Target, a glutathione peroxidase from the Bacteroidota/Chlorobiota group: MKFSRLTGLGIKVSKNMSNKNALVNFYSLKATSNNGEEIQFEKYRGKQVLLVNLASQCGYTPQYTELEQLNQQNKNIIILGFPSNNFGAQEPGSDEEIAEFCKINYGVTFQLFTKNDVKGKNKQPVYQWLTESNKNGWNHKEPTWNFYKYLVDEKGNLSSIYSSSVSPLDITL

Starting binder, a 76-residue minibinder: MSLEERAAEKIVRLGHINVEVAYMIAQLSRRQRRRLVRLVAREMGLSPEERRKLWQHINDIHGYMRRRERRLRRRR

Folding the sequences together gives this model.
Amino acid sequence: MKFSRLTGLGIKVSKNMSNKNALVNFYSLKATSNNGEEIQFEKYRGKQVLLVNLASQCGYTPQYTELEQLNQQNKNIIILGFPSNNFGAQEPGSDEEIAEFCKINYGVTFQLFTKNDVKGKNKQPVYQWLTESNKNGWNHKEPTWNFYKYLVDEKGNLSSIYSSSVSPLDITL
Amino acid sequence: MSLEERAAEKIVRLGHINVEVAYMIAQLSRRQRRRLVRLVAREMGLSPEERRKLWQHINDIHGYMRRRERRLRRRR
């Protein structure tokens, strides 16, 4: 039984209080979309970017609806979804199954990426940037559950982090 | 069976908390949520640390779901 990853105690909101600038350019990042296309983050320059690790079998999965609502209502924020099976094995499907689930059940139109690790030794480069202070300038902590939200400001700096229980609709933009 | 007993049974069988269980949790009082944690901890043999994490996780889900319900009612 794999109940050891129920959730971690965590601060609901963490902010870049010292206004640290990124040490590695956020816009130099790239990641593979759920359909295999390479996405260059340069395309997001000038916009706020909300990066969220996702799972389809999680108690927080209704947040897909809220993320899509934010996506539709705010043209100056880009939402990037990162499916991961790292927490509770709650995203076991293929990229194709995940994409179909999100579209059919929640009408998701924001960008999804290929399922990959968001924590640990082999975490994907985007999550290396989000969780290593020598890259983002201040944050060294990994997500502890599904639906952690990382907000990057219009200048490409990591500005705030919101834990799973904070609705995307409650984020101050 | 009570709602918290049904929720506990599903958590034990599934090995996680999915959206169906989250909807059940949203309807539980604090006392019922404490009982849910007790039942799951007993059935799964959870350590004190695991039980504490489960309690926090259940309450985080409850708070999120209650706030979501309030938001949905305001839009109707």

The site combines the target's N-terminal loop around Phe3, a stretch running from Gly59 to Glu66, and nearby residues including Gln90, Trp145 and Asp170. The binder lays its fourth helix across this surface, with further contacts from its other helices and loops. All structures and binding effects described here are predicted, not measured. Each round mutates the binder and compares it with the baseline, the best design so far.

Q: What does glutamate in place of Gln56 do?

A: The ranking holds steady. Both side chains pack against the target's Leu9 from helix 4, and their similar shapes probably let that contact survive the added charge.

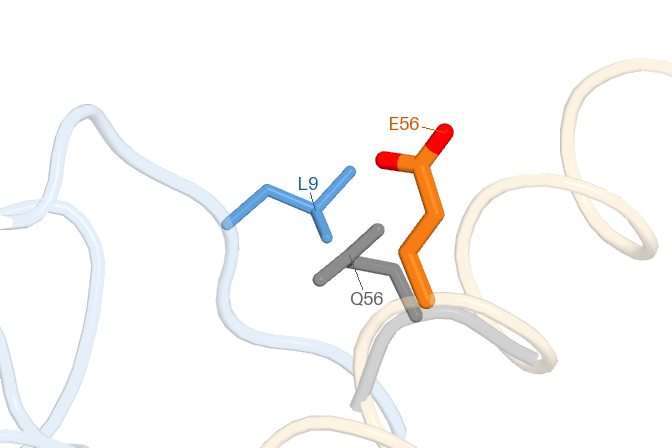
Glutamate in place of Gln56 beside target Leu9, with the old side chain gray, the new one orange and the target blue. Throughout, dashed lines are the polar contacts of just the one model drawn; the description keeps to bonds found in a majority of the models.

Q: How about glutamine in place of His16, tryptophan in place of Ile61 and isoleucine in place of Arg71?

A: The variant ranks far lower, with no reliable docked structure. In the baseline, His16 rests on the target's Gln90, Ile61 on its Tyr60, and Arg71 forms salt bridges with its Glu66 and Asp170. Isoleucine cannot pair with acids and tryptophan may be too bulky, but their effects cannot be separated.

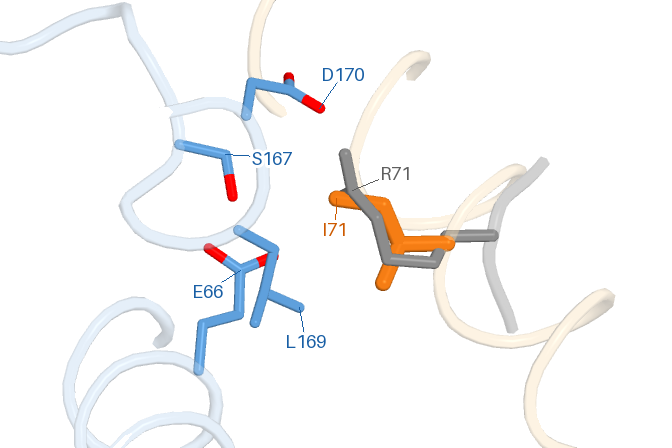
Isoleucine in place of Arg71, overlaid on the earlier pose near target Glu66, Leu169 and Asp170.

Q: What comes of methionine in place of Asn18, lysine in place of Met44 and tyrosine in place of Arg68?

A: It underperforms badly in silico, and its placement becomes uncertain. Loop residue Asn18 only grazes the target, whose Met1 and Phe3 support Met44 and whose Pro62 supports Arg68. Putting a charge against that greasy N-terminal patch is one possible cause.

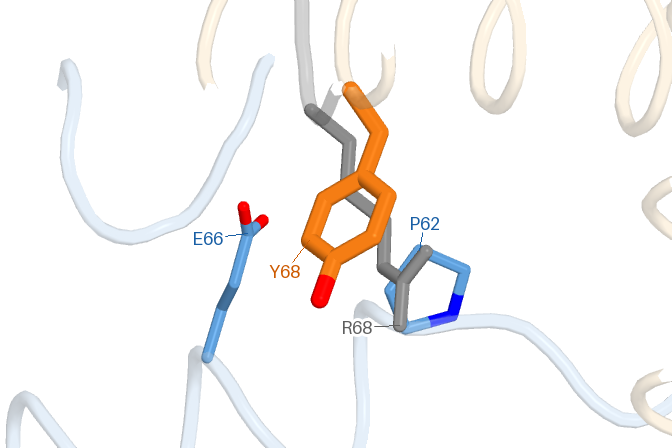
Tyrosine in place of Arg68, with target Pro62 and Glu66.

Q: What about leucine in place of Ala22?

A: This single mutation is expected to reduce affinity sharply, and no convincing complex emerges. Ala22, in helix 2, sits against the target's Gly59. Glycine has no side chain, so the binder comes close to the backbone here, probably too close to fit a leucine.

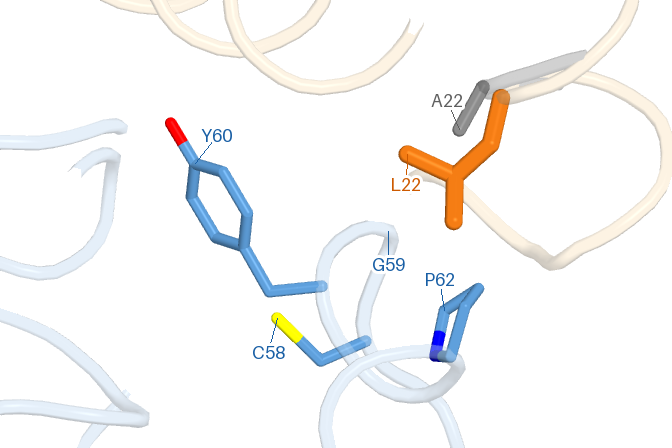
Leucine in place of Ala22, overlaid on the earlier pose near target Cys58, Gly59, Tyr60 and Pro62.

Q: How does the binder fare with threonine in place of Ile17, serine in place of Asp60 and glutamate in place of Arg68?

A: It ranks much lower and cannot be docked with confidence. Ile17 hydrogen-bonds to the target's Gly59 and Gln90 through its backbone, which threonine could also do in principle. Serine, however, cannot reproduce Asp60's salt bridge to target Lys12, and Glu68 would bring negative charge near target Glu66. Any of the mutations may contribute.

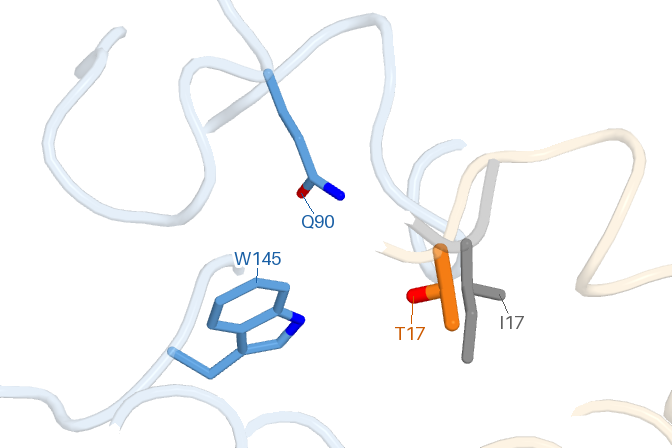
Threonine in place of Ile17, with target Gln90 and Trp145.

Q: Does glutamine in place of Arg51 matter?

A: The ranking barely moves. Neither residue keeps up a contact with the target from this spot on helix 4, so the charge appears dispensable.

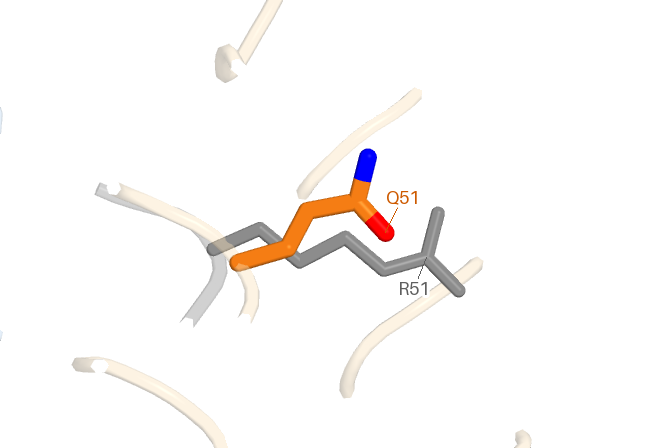
Glutamine in place of Arg51, with no target residue close enough to draw.

Q: And glutamate in place of Gln32?

A: It performs on a par with the baseline. This helix 3 position has no lasting target contact before or after, so the new acid likely has little to attract or repel.

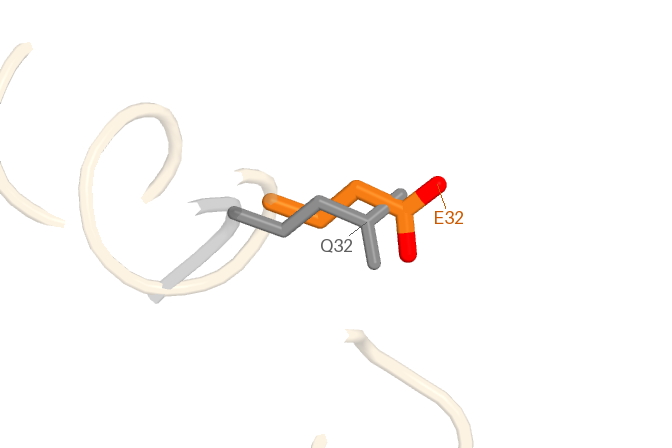
Glutamate in place of Gln32, with no target residue near enough to show.

Q: What follows from phenylalanine in place of Leu54, isoleucine in place of His57 and glutamate in place of Arg75?

A: The modelled interface deteriorates severely. Leu54 packs on the target's Phe3, whereas Phe54 meets its Leu6 instead. Ile57 still touches target Leu6 but loses the histidine's hydrogen bond to that backbone, along with packing on target Thr7 and Trp145. Position 75 just brushes target Gln69 either way, so suspicion falls on the other two.

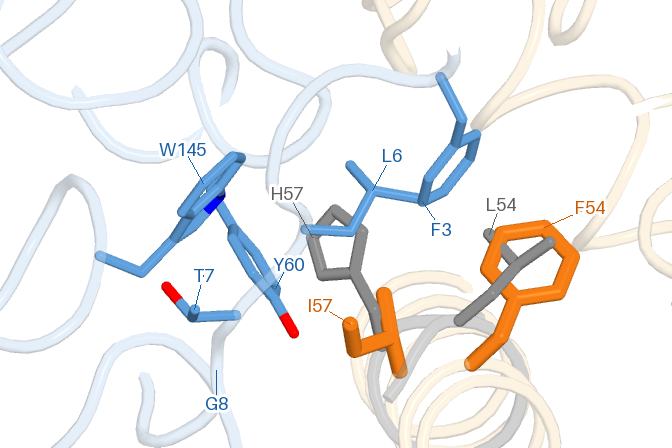
Isoleucine in place of His57 and phenylalanine in place of Leu54, with target Phe3, Leu6, Thr7 and Trp145.

Q: What is the effect of isoleucine in place of Arg67?

A: The variant ranks about level with the baseline. Both residues only skim the target's Asp170. The binder's Arg71 also loses its salt bridge to target Glu66, with no evident cost.

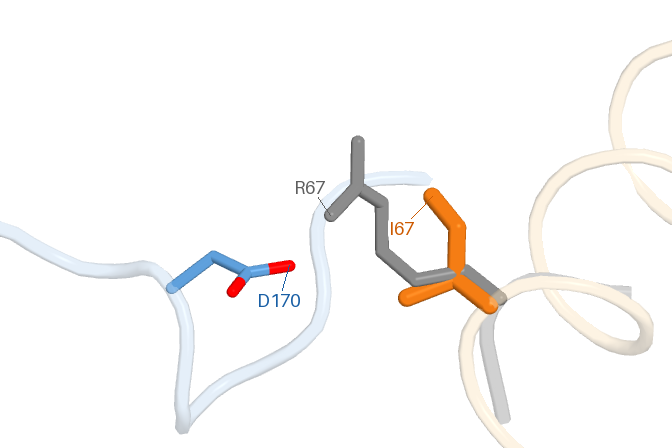
Isoleucine in place of Arg67, near target Asp170.

Q: How do glycine in place of His57, leucine in place of Tyr64 and methionine in place of Arg71 play out?

A: Predicted affinity drops steeply, and the binding pose is unresolved. Tyr64 normally nestles among the target's Tyr60, Gln63, Ser165 and Ser167 and hydrogen-bonds to its Glu66. Leucine lacks the ring and hydroxyl for that role, while His57's side chain and Arg71's charge disappear too. The losses may well add up.

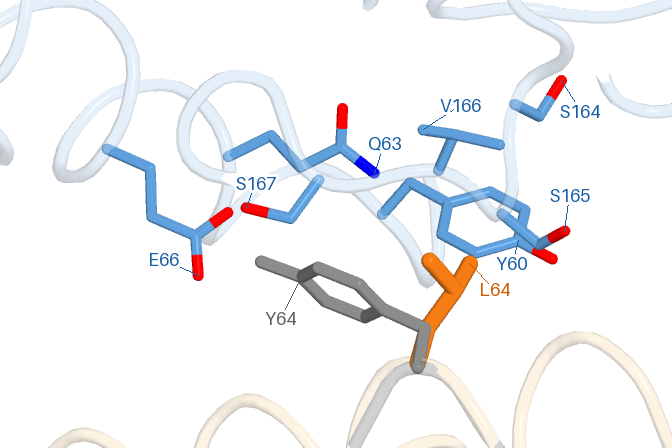
Leucine in place of Tyr64, overlaid on the earlier pose among target Tyr60, Gln63, Glu66, Ser165 and Ser167.

Q: What happens with leucine in place of His16, tyrosine in place of Val19 and alanine in place of Met44?

A: The design ranks lower. Leu16 only grazes the target's Gln90, where histidine packed, and Ala44 keeps target Phe3 but no longer reaches Met1. Tyr19 rests on target Pro62 as valine did, while the binder's His57 loses touch with target Thr7. Thinner packing is a plausible explanation.

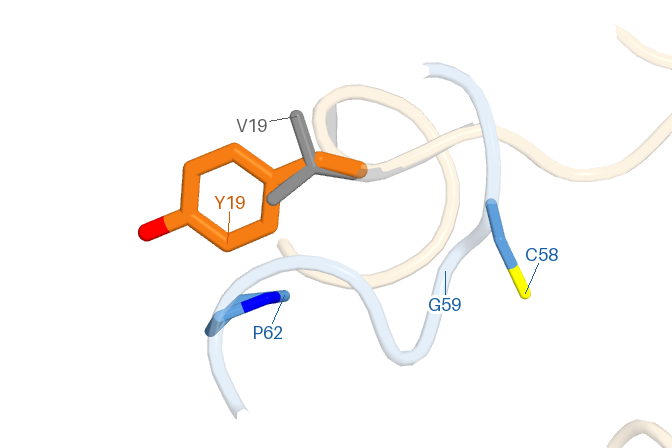
Tyrosine in place of Val19, with target Cys58, Gly59 and Pro62.

Q: What about glutamate in place of Val19, proline in place of Tyr64 and serine in place of Arg67?

A: This combination underperforms by a wide margin and yields no dependable pose. Proline removes Tyr64's broad contacts and may kink helix 4, and glutamate puts a charge where valine met the target's nonpolar Pro62. Ser67 seems a less likely cause, since this position tolerates isoleucine.

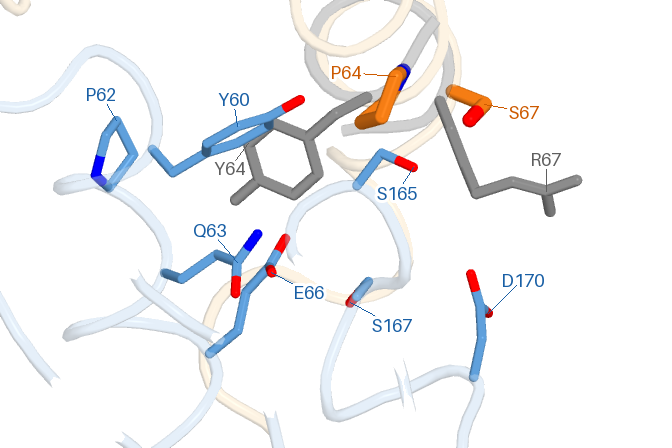
Proline in place of Tyr64 and serine in place of Arg67, overlaid on the earlier pose near target Tyr60, Glu66 and Asp170.

Q: What do valine in place of Trp55, glutamate in place of Gln56 and leucine in place of Ile61 do together?

A: They outperform the baseline in silico, and all three are carried forward. Leu61 keeps the packing and backbone hydrogen bond to the target's Tyr60 and also reaches its Gly59. Position 55 has no persistent target contact either way, and Glu56, neutral on its own earlier, now lets go of target Leu9. A closer fit by leucine is an appealing explanation, but no variant isolates it.

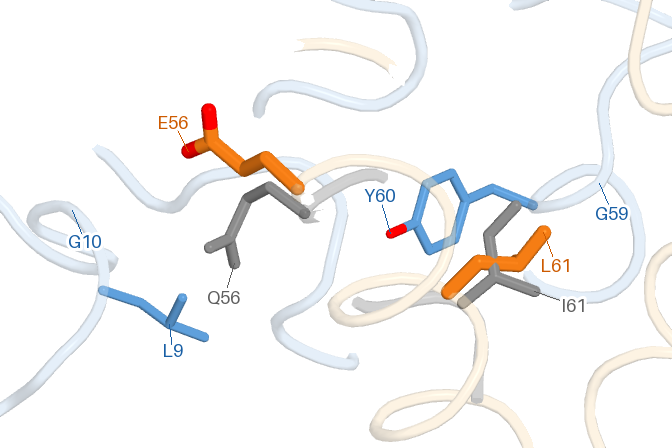
Leucine in place of Ile61 and glutamate in place of Gln56, with target Leu9, Gly59 and Tyr60.

Q: How do leucine in place of Asn18, glutamine in place of Arg67 and methionine in place of Arg68 compare?

A: They rank far below the new baseline, with no trustworthy placement. In that baseline, Arg67 hydrogen-bonds to the backbone of target Ser165, Arg68 lies on target Pro62, and Asn18 skims target Gln57 to Gly59. Losing two positive charges near the target's acids may hurt, as may reshaping the loop.

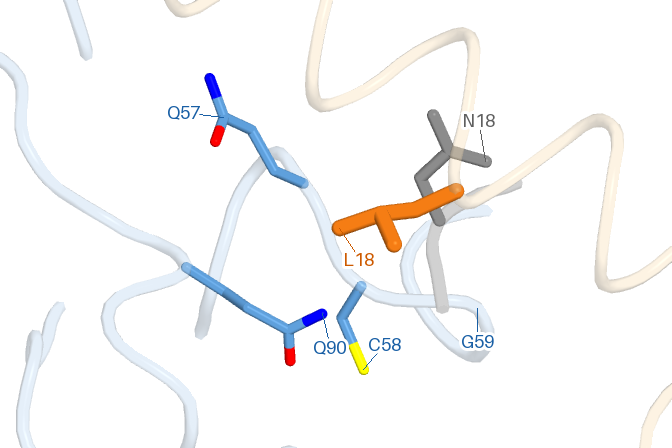
Leucine in place of Asn18, overlaid on the earlier pose near target Gln57, Cys58, Gly59 and Gln90.

Q: What does glycine in place of Lys53 do?

A: The modelled interface improves, and this becomes the baseline. Lys53 has by now no stable target contact, while Gly53 lightly touches the target's Phe3, Ser4 and Arg5. Elsewhere, binder Ile11 and Ile17 gain packing on target Phe3, and Met44 on target Lys2. Glycine usually destabilizes a helix, but here it may make room for the target's N-terminal loop to settle closer.

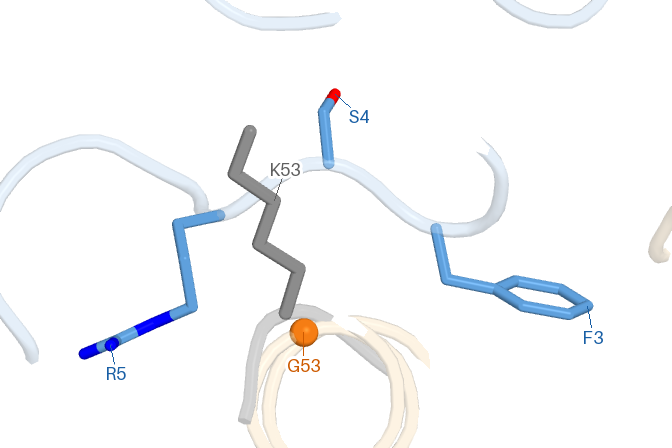
Glycine in place of Lys53, with target Phe3, Ser4 and Arg5.

Q: And leucine in place of Ile17?

A: Predicted affinity is essentially unchanged, so isoleucine stays. Leucine loses the packing on target Phe3, while binder Asp60 picks up a contact with target Ser165. The backbone hydrogen bonds to target Gly59 and Gln90 persist, which may explain the tolerance.

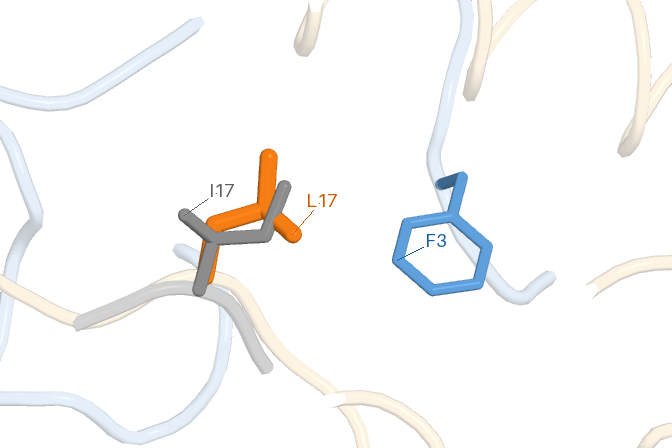
Leucine in place of Ile17, near target Phe3.

Q: What about phenylalanine in place of Leu61?

A: The variant ranks far lower. The ring keeps leucine's contacts and adds target Cys58, and binder Arg68 gains a salt bridge to target Glu66, but Ile17 comes off target Phe3. The contacts alone do not explain so large a drop, though the ring may crowd a space that suits leucine or isoleucine.

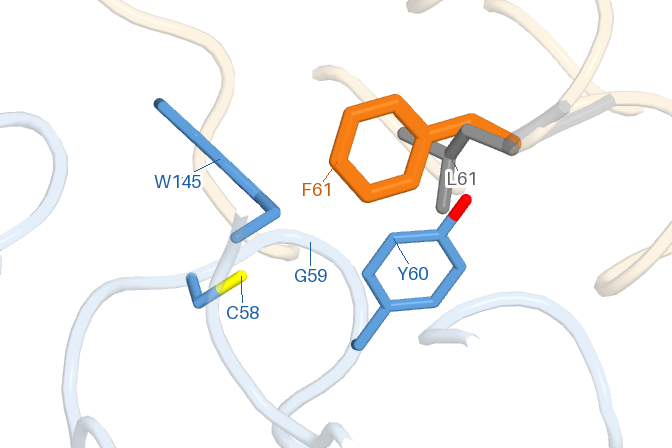
Phenylalanine in place of Leu61, with target Cys58, Gly59, Tyr60 and Trp145.

The best design overall carries Gly53, Val55, Glu56 and Leu61. It ranks far above the start, with a confidently predicted interface.

Final binder: MSLEERAAEKIVRLGHINVEVAYMIAQLSRRQRRRLVRLVAREMGLSPEERRGLVEHINDLHGYMRRRERRLRRRR

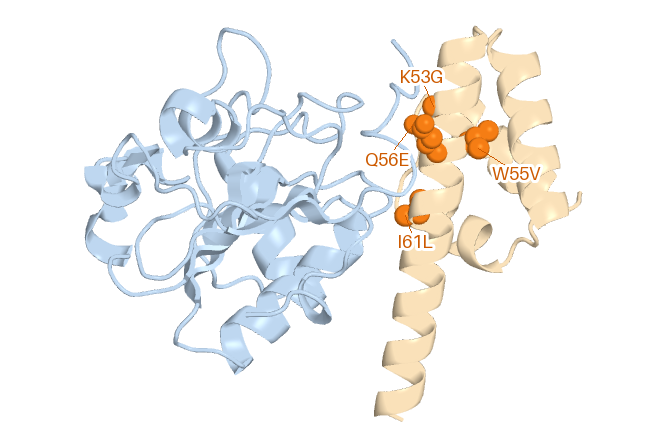
The final complex, with the target pale blue, the binder pale orange and side chains that differ from the start as orange spheres.

So what does this target want? The predictions favor a nonpolar cradle for its Phe3, built from binder Ile11, Ile17, Met44, Leu46 and Leu54, with glycine at position 53 apparently leaving room. In the final model, binder Glu49 and Glu56 pair with target Arg5, and His57 packs on target Phe3, Leu6 and Trp145. Around the target's Gly59 and Tyr60, the preference is for a small residue at binder position 22, a medium aliphatic one at 61, and backbone hydrogen bonding from 17.

Further along helix 4, the models favor keeping Asp60 opposite target Lys12, Tyr64 in its polar niche, Arg68 over target Pro62, and Arg71 facing target Glu66 and Asp170, although these were only changed in combination. Binder positions 32 and 51 look permissive. The clearest things to avoid are extra bulk at 22 and an aromatic ring at 61, each predicted to be very costly by itself.